Q: What is the target, and where is the site?

A: It is a lipocalin-like domain-containing protein from Imperialibacter, possibly just one domain of it. The site spans several strands and nearby loops. All structures and binding changes here come from computer prediction rather than experiment.

Q: The sequences, numbered sequentially along each chain rather than by an antibody scheme, are these.

Target: MRTALFTLAAAATLFFTGCKDDDGDASSPLVGTWTLVKTDISGCTNGGNGTSTFTCDDANCLTITMKADNSYQMKTLVNGGVTNDKGTYLLMGDNLEVCRSNGTVCSNGDFALNTVTKSFTLTEIDGATGCTKVTTYKKI

Starting nanobody: QVQLVESGGGLVQPRGSLRLSCAASGFWFAIAQISWYRQAPGKEREMVSTIWLDDGSTNYSDSVKGRFTISRDNAKNTVYLHMNSLKPEDTAVYYCNAQVFMSSPWGQGTQVTVSS

Backbone model:
């Protein structure tokens, strides 16, 4: 999969991916349920670099379900407590835009899919800290 | 959504101590790390200390190493910054920041003032 280096929001026009079909049809590679497995933080100006790993078990798990209608649902299970968040997403080339249902500001990251490992990464650059955040999700 | 609330700031004498708290609500499990930053008047915001919530490992800026300790209480979804041997140059607004899915939220900040 391709890696893009940008976090800019794109205009809401026509969207395409490396697979070129993101408009809710059955061939979209992002549609499915994914679990968080890793966060890598690098490039920070004065520290804060490092890696966190995550496991999904019966007590603690984060999943993101990306739906064909461009909605998503994030579900977090923590020690028996369940939290849900939802919103919309738009994949334009390698840019993934996410807008939470309770917010007016959207976030952007560079999306890269690996079909062999059934995983994707999302790369975000935080201008305030200089840090690059790469999160890895695996399909379940 | 993750929301962060700092508390515990105040006025303190030199060589004194203070404990800041950063209470998180929302997706605690999804938080990779929490960092304390500070911003003194007329200066850029700078990193102070970071804790990784999966294994508890920590990092400190050189200016605070040996004087400040970052810690966590997972049961309370809270990170602490224990500040000892405080100096006038530690005067700043202290902010906590978290790294989560498609978001890096900041708290509103808590003022720490060390008298000169």
């Amino acid at each position: 999969m391709r890696t893009a280096l940008f976090t800019l929001a794109a205009a809401a026009t026509l969207f395409f991916t490396g697979c070129k079909d993101d408009d809710g049809d059955a061939s979209s590679p992002l549609v499915g349920t994914w679990t968080l497995v890793k966060t890598d933080i690098s490039g920070c100006t004065n520290g804060g670099n490092g890696t966190s790993t995550f496991t999904c078990d019966d007590a603690n798990c984060l999943t993101i379900t990306m739906k064909a209608d461009n909605s998503y649902q994030m579900k977090t299970l923590v020690n028996g407590g369940v939290t849900n968040d939802k919103g919309t997403y738009l994949l334009m080339g390698d840019n993934l835009e996410v807008c939470r249902s309770n917010g007016t500001v959207c976030s952007n990251g560079d999306f890269a899919l690996n079909t062999v490992t059934k995983s994707f990464t999302l790369t975000e650059i935080d201008g305030a800290t200089g840090c690059t955040k790469v999160t890895t999700y695996k399909k379940i | 959504q993750v929301q962060l609330v700092e508390s515990g700031g105040g006025l303190v004498q030199p060589r004194g101590s203070l404990r800041l708290s950063c209470a998180a609500s929302g997706f605690w499990f999804a938080i990779a790390q929490i960092s304390w930053y500070r911003q003194a008047p007329g200066k850029e915001r700078e990193m102070v200390s970071t804790i990784w919530l999966d294994d508890g490992s920590t990092n400190y800026s050189d200016s605070v190493k040996g004087r400040f300790t970052i810690s966590r209480d997972n049961a309370k979804n809270t990170v602490y910054l224990h500040m000892n041997s405080l100096k006038p140059e530690d005067t700043a607004v202290y902010y906590c920041n978290a790294q989560v899915f498609m978001s890096s939220p900041w708290g509103q900040g808590t003022q720490v003032t060390v008298s000169s």

What does Ser103 to Thr do in the nanobody's CDR3?

A: It is predicted to diminish binding. Ser103 hydrogen-bonds through its backbone to target Lys133, whereas the mutant cannot be placed reliably. A branched side chain may fit poorly here.

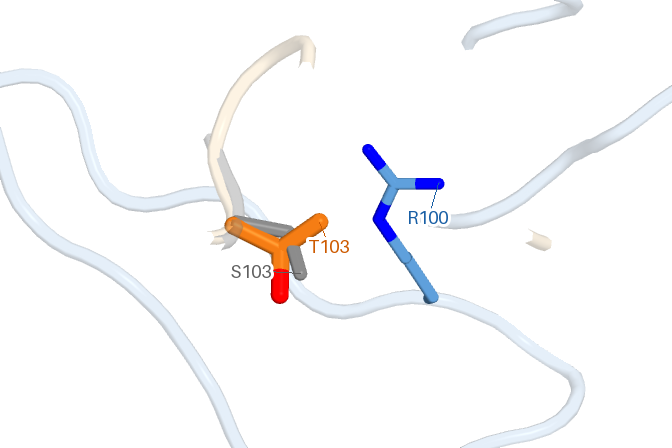
Ser103 to Thr near target Arg100, with the old side chain gray, the new one orange and target residues blue. Throughout, dashed lines are the polar contacts of just the one model drawn; the description keeps to bonds found in a majority of the models.

Q: And Ser104 to Asn, next door?

A: Predicted binding is essentially unchanged, so Ser stays. Ser104 only grazes target Asp126 and Lys133; Asn rests against the former and hydrogen-bonds to the latter. Nanobody Gln99 loses its own bond to Lys133, perhaps cancelling the gain.

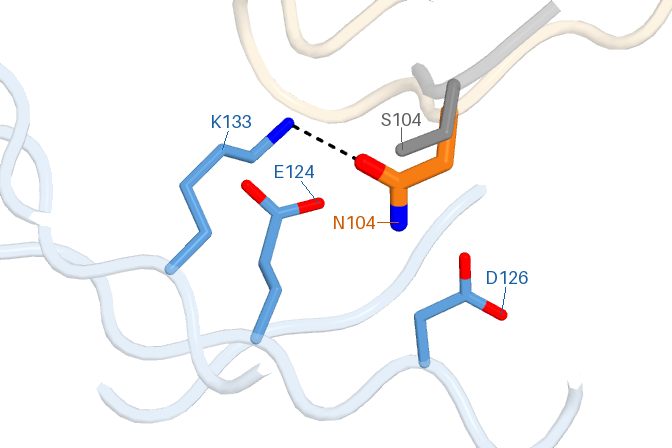
Ser104 to Asn with target Glu124, Asp126 and Lys133.

Q: What about Phe29 to Tyr, Asp54 to Arg and Ser103 to Ile together?

A: The trio is predicted to diminish binding. In CDR1, Phe29 lies against target Leu62, Thr76 and Val78; in CDR2, Asp54 hydrogen-bonds to target Thr53's backbone. The mutant's placement is uncertain and no single cause is isolated, though Ile103 branches as Thr does.

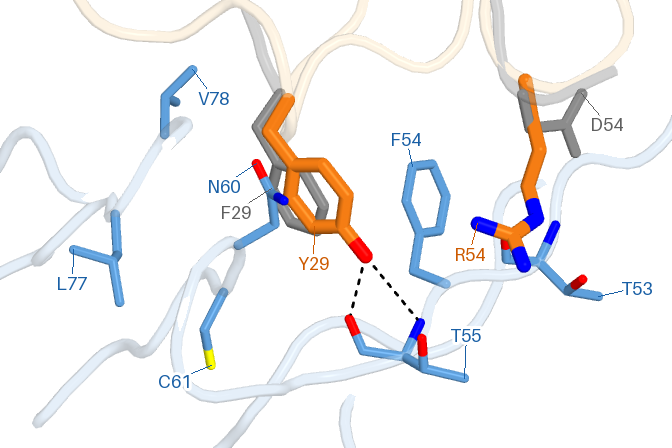
Phe29 to Tyr and Asp54 to Arg with target Thr53, Phe54, Cys61 and Val78.

Q: Trp52 to Gln with Met102 to Arg?

A: This pair is also expected to diminish binding. CDR2's Trp52 covers target Asn49, Gly50 and Ser52, while CDR3's Met102 reaches target Val98 and Leu122. No dependable pose emerges, possibly because both substitutions trade nonpolar surface for polar groups.

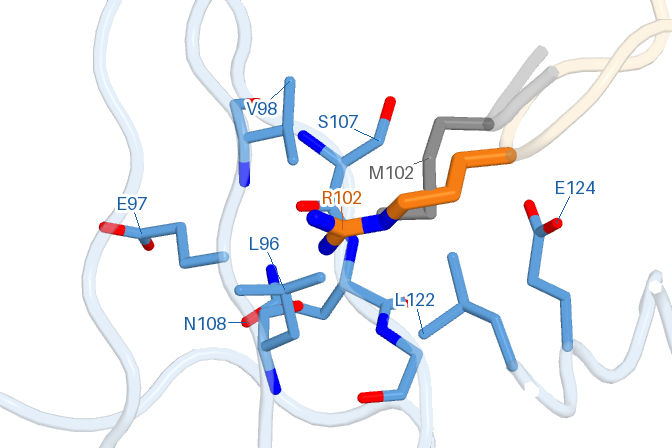
Met102 to Arg, overlaid on the earlier pose, with target Val98, Leu122 and Glu124.

Q: How does Ser104 to Arg fare?

A: It is predicted to diminish binding. Serine's light contacts give way to an uncertain pose. Since Asn is tolerated, arginine's length or its positive charge near target Lys133 may be responsible.

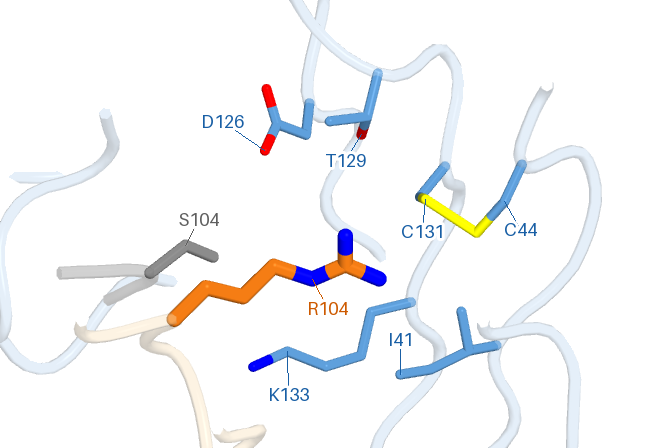
Ser104 to Arg with target Asp126, Thr129 and Lys133.

Q: And Ser103 to Gly?

A: Gly is predicted to boost binding greatly, and this mutant becomes the best design so far. The backbone keeps its hydrogen bond to target Lys133 and adds one to target Glu124. Dropping the side chain probably lets the loop bend or approach more closely, consistent with the Thr and Ile mutants.

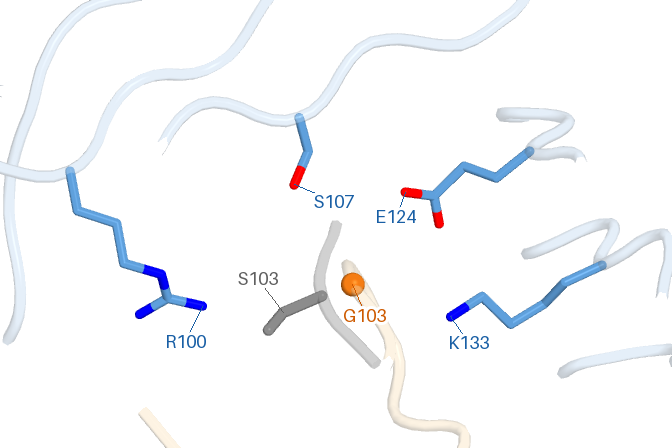
Ser103 to Gly with target Ser107, Glu124 and Lys133.

Q: On that background, what do Asp54 to Tyr and Asn59 to Trp do in CDR2?

A: They are predicted to diminish binding. Position 54 moves from target Ser52 to Phe54 and Leu62, and position 59 trades a hydrogen bond to target Asn46's backbone for contact with Gly47 and Gly48. The nanobody shifts, and its Phe27 leaves target Met74, Thr76 and Thr83, which may outweigh the new packing.

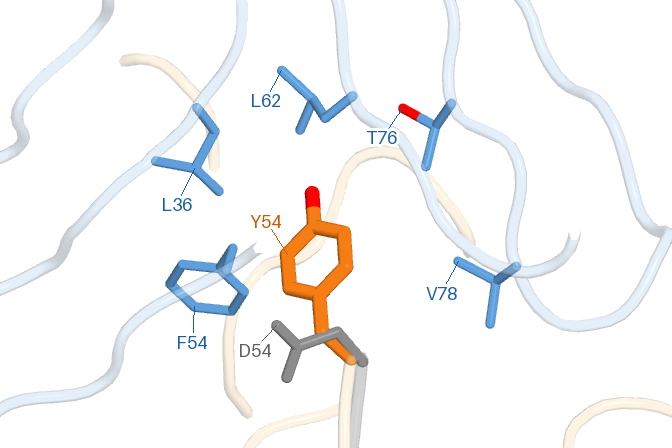
Asp54 to Tyr with target Phe54 and Leu62, the old binder overlaid on the new pose.

Q: Asn97 to Leu, at the base of CDR3?

A: Leu is expected to diminish binding. Asn brushes target Thr129, and Leu just as lightly touches Thr129 and Asp126, so the contacts do not explain it.

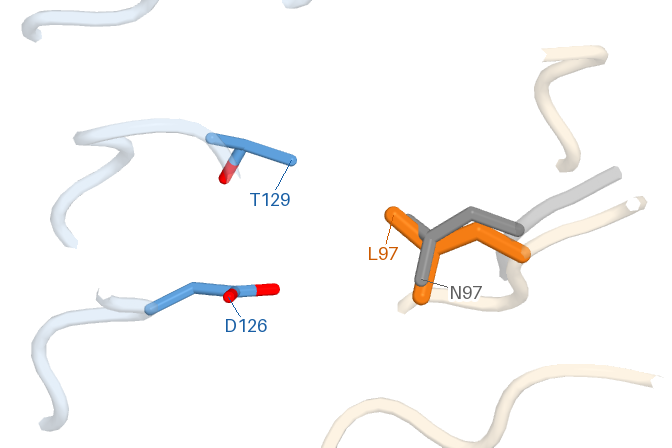
Asn97 to Leu with target Asp126 and Thr129.

Q: What follows from Gln99 to Glu in CDR3?

A: The substitution is predicted to diminish binding sharply. Gln hydrogen-bonds to both target Asp126 and Lys133. Glu forms a salt bridge with the lysine but puts a negative charge beside the aspartate. A neutral amide, both donor and acceptor, seems better suited to these oppositely charged neighbors.

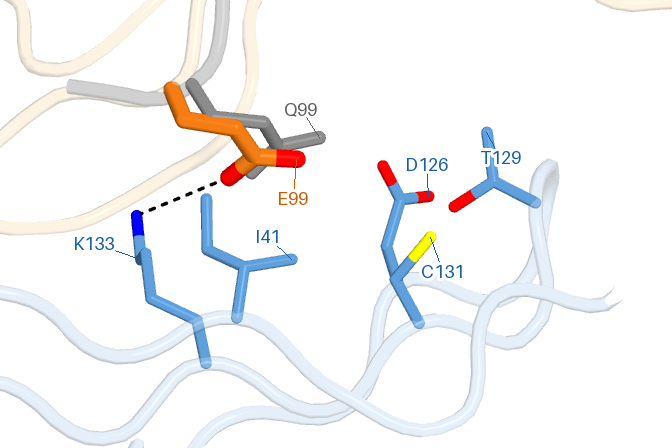
Gln99 to Glu with target Ile41, Asp126 and Lys133.

Q: Phe101 to Pro with Met102 to Phe, also in CDR3?

A: Together they are predicted to boost binding, and both are kept. Previously Phe101 contacts target Leu36, Leu62 and Met74, and Met102 target Val98. Now Pro101 makes little contact, while Phe102 nestles among target Ile64, Met74, Val98, Leu122 and Tyr137. Proline may shape the loop as the ring fills this hydrophobic pocket, but their contributions are not separated.

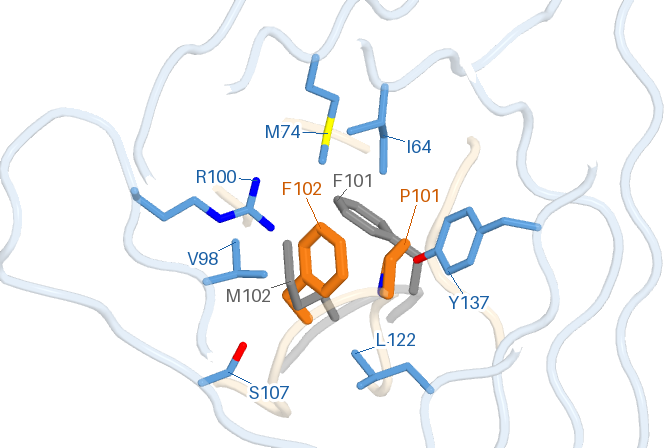
Phe101 to Pro and Met102 to Phe with target Ile64, Met74, Val98, Leu122 and Tyr137.

Q: Phe27 to Asn and Gln33 to Phe in CDR1, plus Pro101 to Trp?

A: This mutant is expected to diminish binding severely, with no trustworthy pose. It removes a ring lying on target Met74 and Thr76, enlarges the residue against target Ile41, and adds bulk where proline scarcely contacts the target. Any of these could matter.

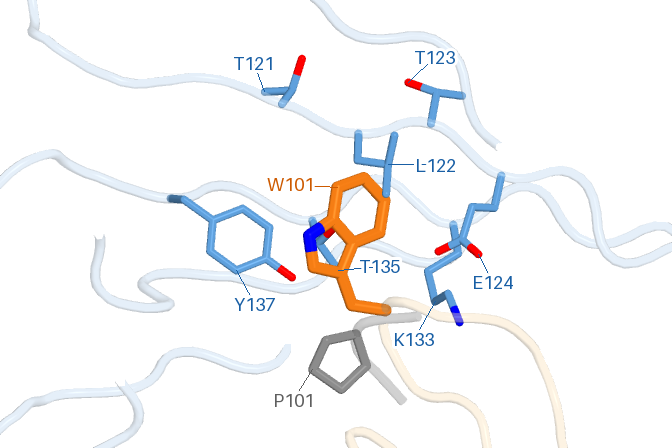
Pro101 to Trp, overlaid on the earlier pose, with target Leu122, Thr135 and Tyr137.

Q: What of Gln33 to Met, Val100 to Asp and Phe102 to Lys?

A: These too are predicted to diminish binding greatly. Beforehand, Gln33 touches target Ile41, Val100's backbone bonds to target Lys133, and Phe102 fills the pocket; afterward the arrangement is uncertain. Burying lysine's charge is a plausible cause, though it is not isolated.

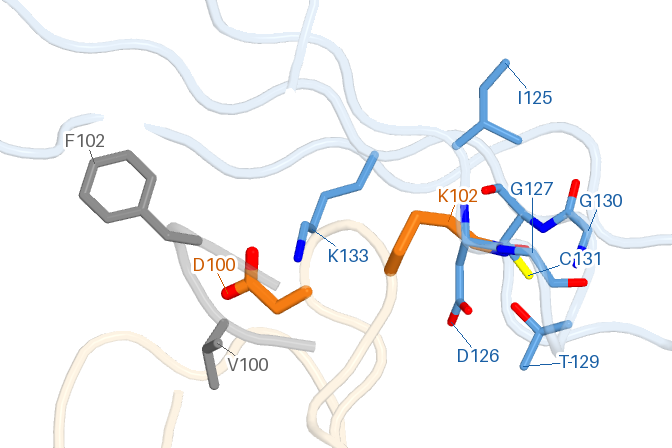
Val100 to Asp and Phe102 to Lys, overlaid on the earlier pose, with target Asp126 and Lys133.

Q: And Trp28 to Thr, Asp54 to Asn and Val100 to Ile?

A: The combination is predicted to boost binding, and all three carry forward. CDR1's Trp28 has no consistent contact, whereas Thr meets target Thr76 and hydrogen-bonds to Thr83. Position 54 moves from target Ser52 to Phe54, and Ile100 retains the backbone bond to target Lys133. The whole pose shifts too, so credit cannot be divided.

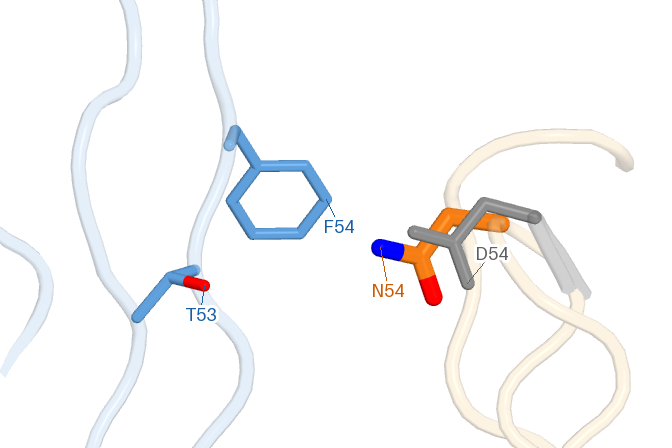
Asp54 to Asn with target Thr53 and Phe54, the old binder overlaid on the new pose.

Q: What does Phe102 to Tyr do?

A: The added hydroxyl is predicted to diminish binding. Tyr hydrogen-bonds to target Tyr72, Asp85 and Arg100 but gives up phenylalanine's contacts with target Ile64 and Leu122. Nonpolar packing appears to be worth more here than those bonds.

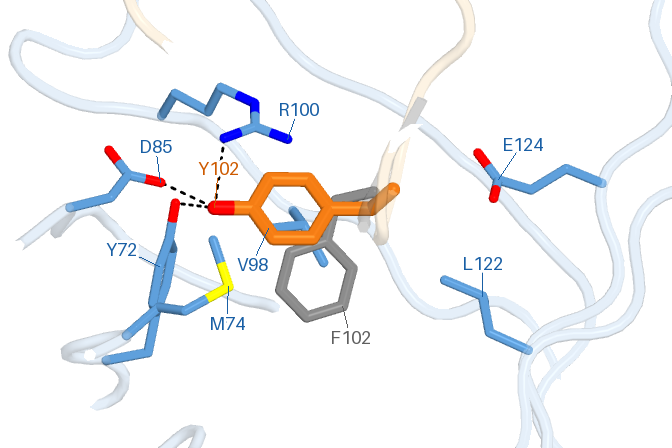
Phe102 to Tyr with target Tyr72, Asp85, Arg100 and Leu122.

Q: Ile100 to Tyr?

A: Relative to the best design so far, it is expected to diminish binding. The backbone bond to target Lys133 survives and the ring meets target Arg100, but nanobody Gln1 and Gly26 lose hydrogen bonds to target Asn102. The larger side chain may nudge the nanobody out of position.

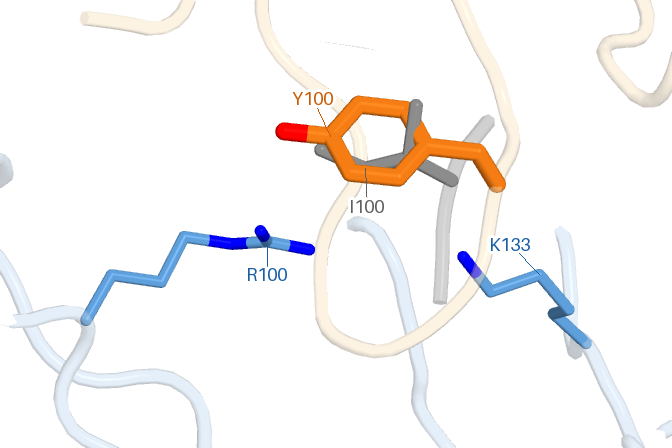
Ile100 to Tyr with target Arg100 and Lys133.

Q: And Phe102 to Ile?

A: Ile is predicted to diminish binding. It keeps target Val98 and Leu122 and gains a backbone bond to target Arg100, but loses Ile64, Tyr72 and Met74 in the pocket, suggesting it is too small to fill it.

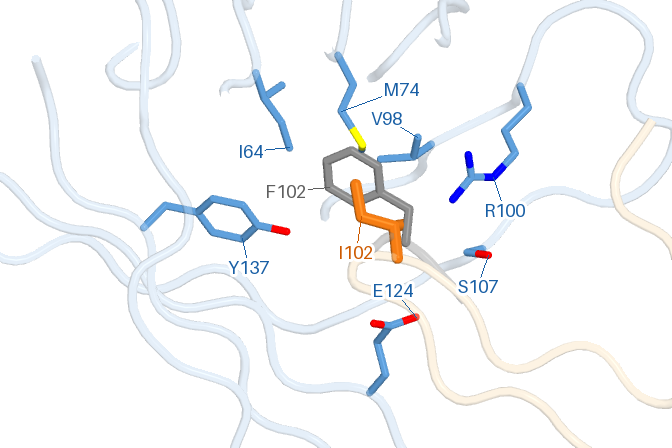
Phe102 to Ile with target Ile64, Met74, Val98 and Arg100.

Q: How does Gln33 to Arg turn out?

A: Arg is predicted to boost binding and is kept. Gln only skims target Ile41, Gly48 and Ser52, whereas Arg lies along Ile41 and hydrogen-bonds to Gly48's backbone, a likely benefit of its long stem and polar tip. Nanobody Trp52 also gains contact with target Thr39, Ile41 and Thr51, while losing a hydrogen bond to target Ser52.

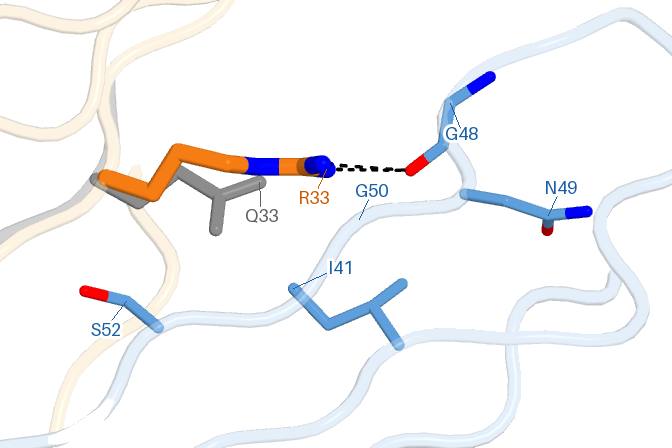
Gln33 to Arg with target Ile41, Gly48 and Ser52.

Q: Which design is best overall?

A: The one carrying Thr28, Arg33, Asn54, Ile100, Pro101, Phe102 and Gly103. Its interface is modelled confidently, and together these substitutions are predicted to boost binding greatly over the start.

Its sequence: QVQLVESGGGLVQPRGSLRLSCAASGFTFAIARISWYRQAPGKEREMVSTIWLNDGSTNYSDSVKGRFTISRDNAKNTVYLHMNSLKPEDTAVYYCNAQIPFGSPWGQGTQVTVSS

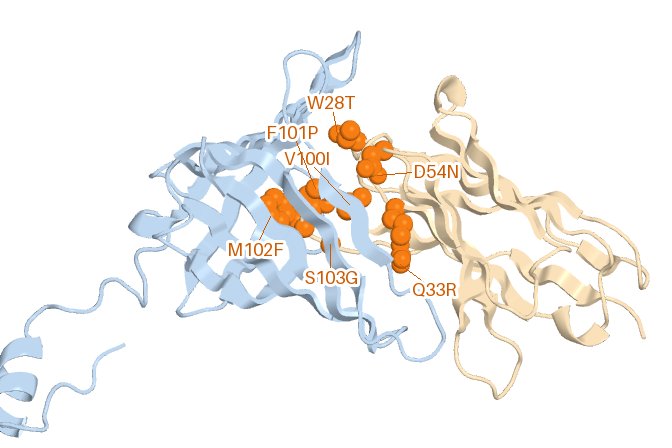
The final complex, with the target pale blue, the binder pale orange and side chains that differ from the start as orange spheres.

Q: What does this target want from a binder?

A: The predictions favor an interface centered on CDR3: Phe102 in the target's hydrophobic pocket, Gly103 bonding through its backbone to target Glu124 and Lys133, and neutral Gln99 beside target Asp126 and Lys133. Nanobody Arg33 and Trp52 cover target Ile41, and framework residues meet the loops around target Asn46 and Thr129. Thr28, Asn54, Ile100 and Pro101 are favored only as parts of combinations.

The predictions argue against a smaller or more polar replacement for Phe102, branching at 103, a negative charge at 99, Arg at 104, Tyr at 100 and Leu at 97. Added hydrogen bonds or salt bridges are not favored when they cost packing or bring like charges together.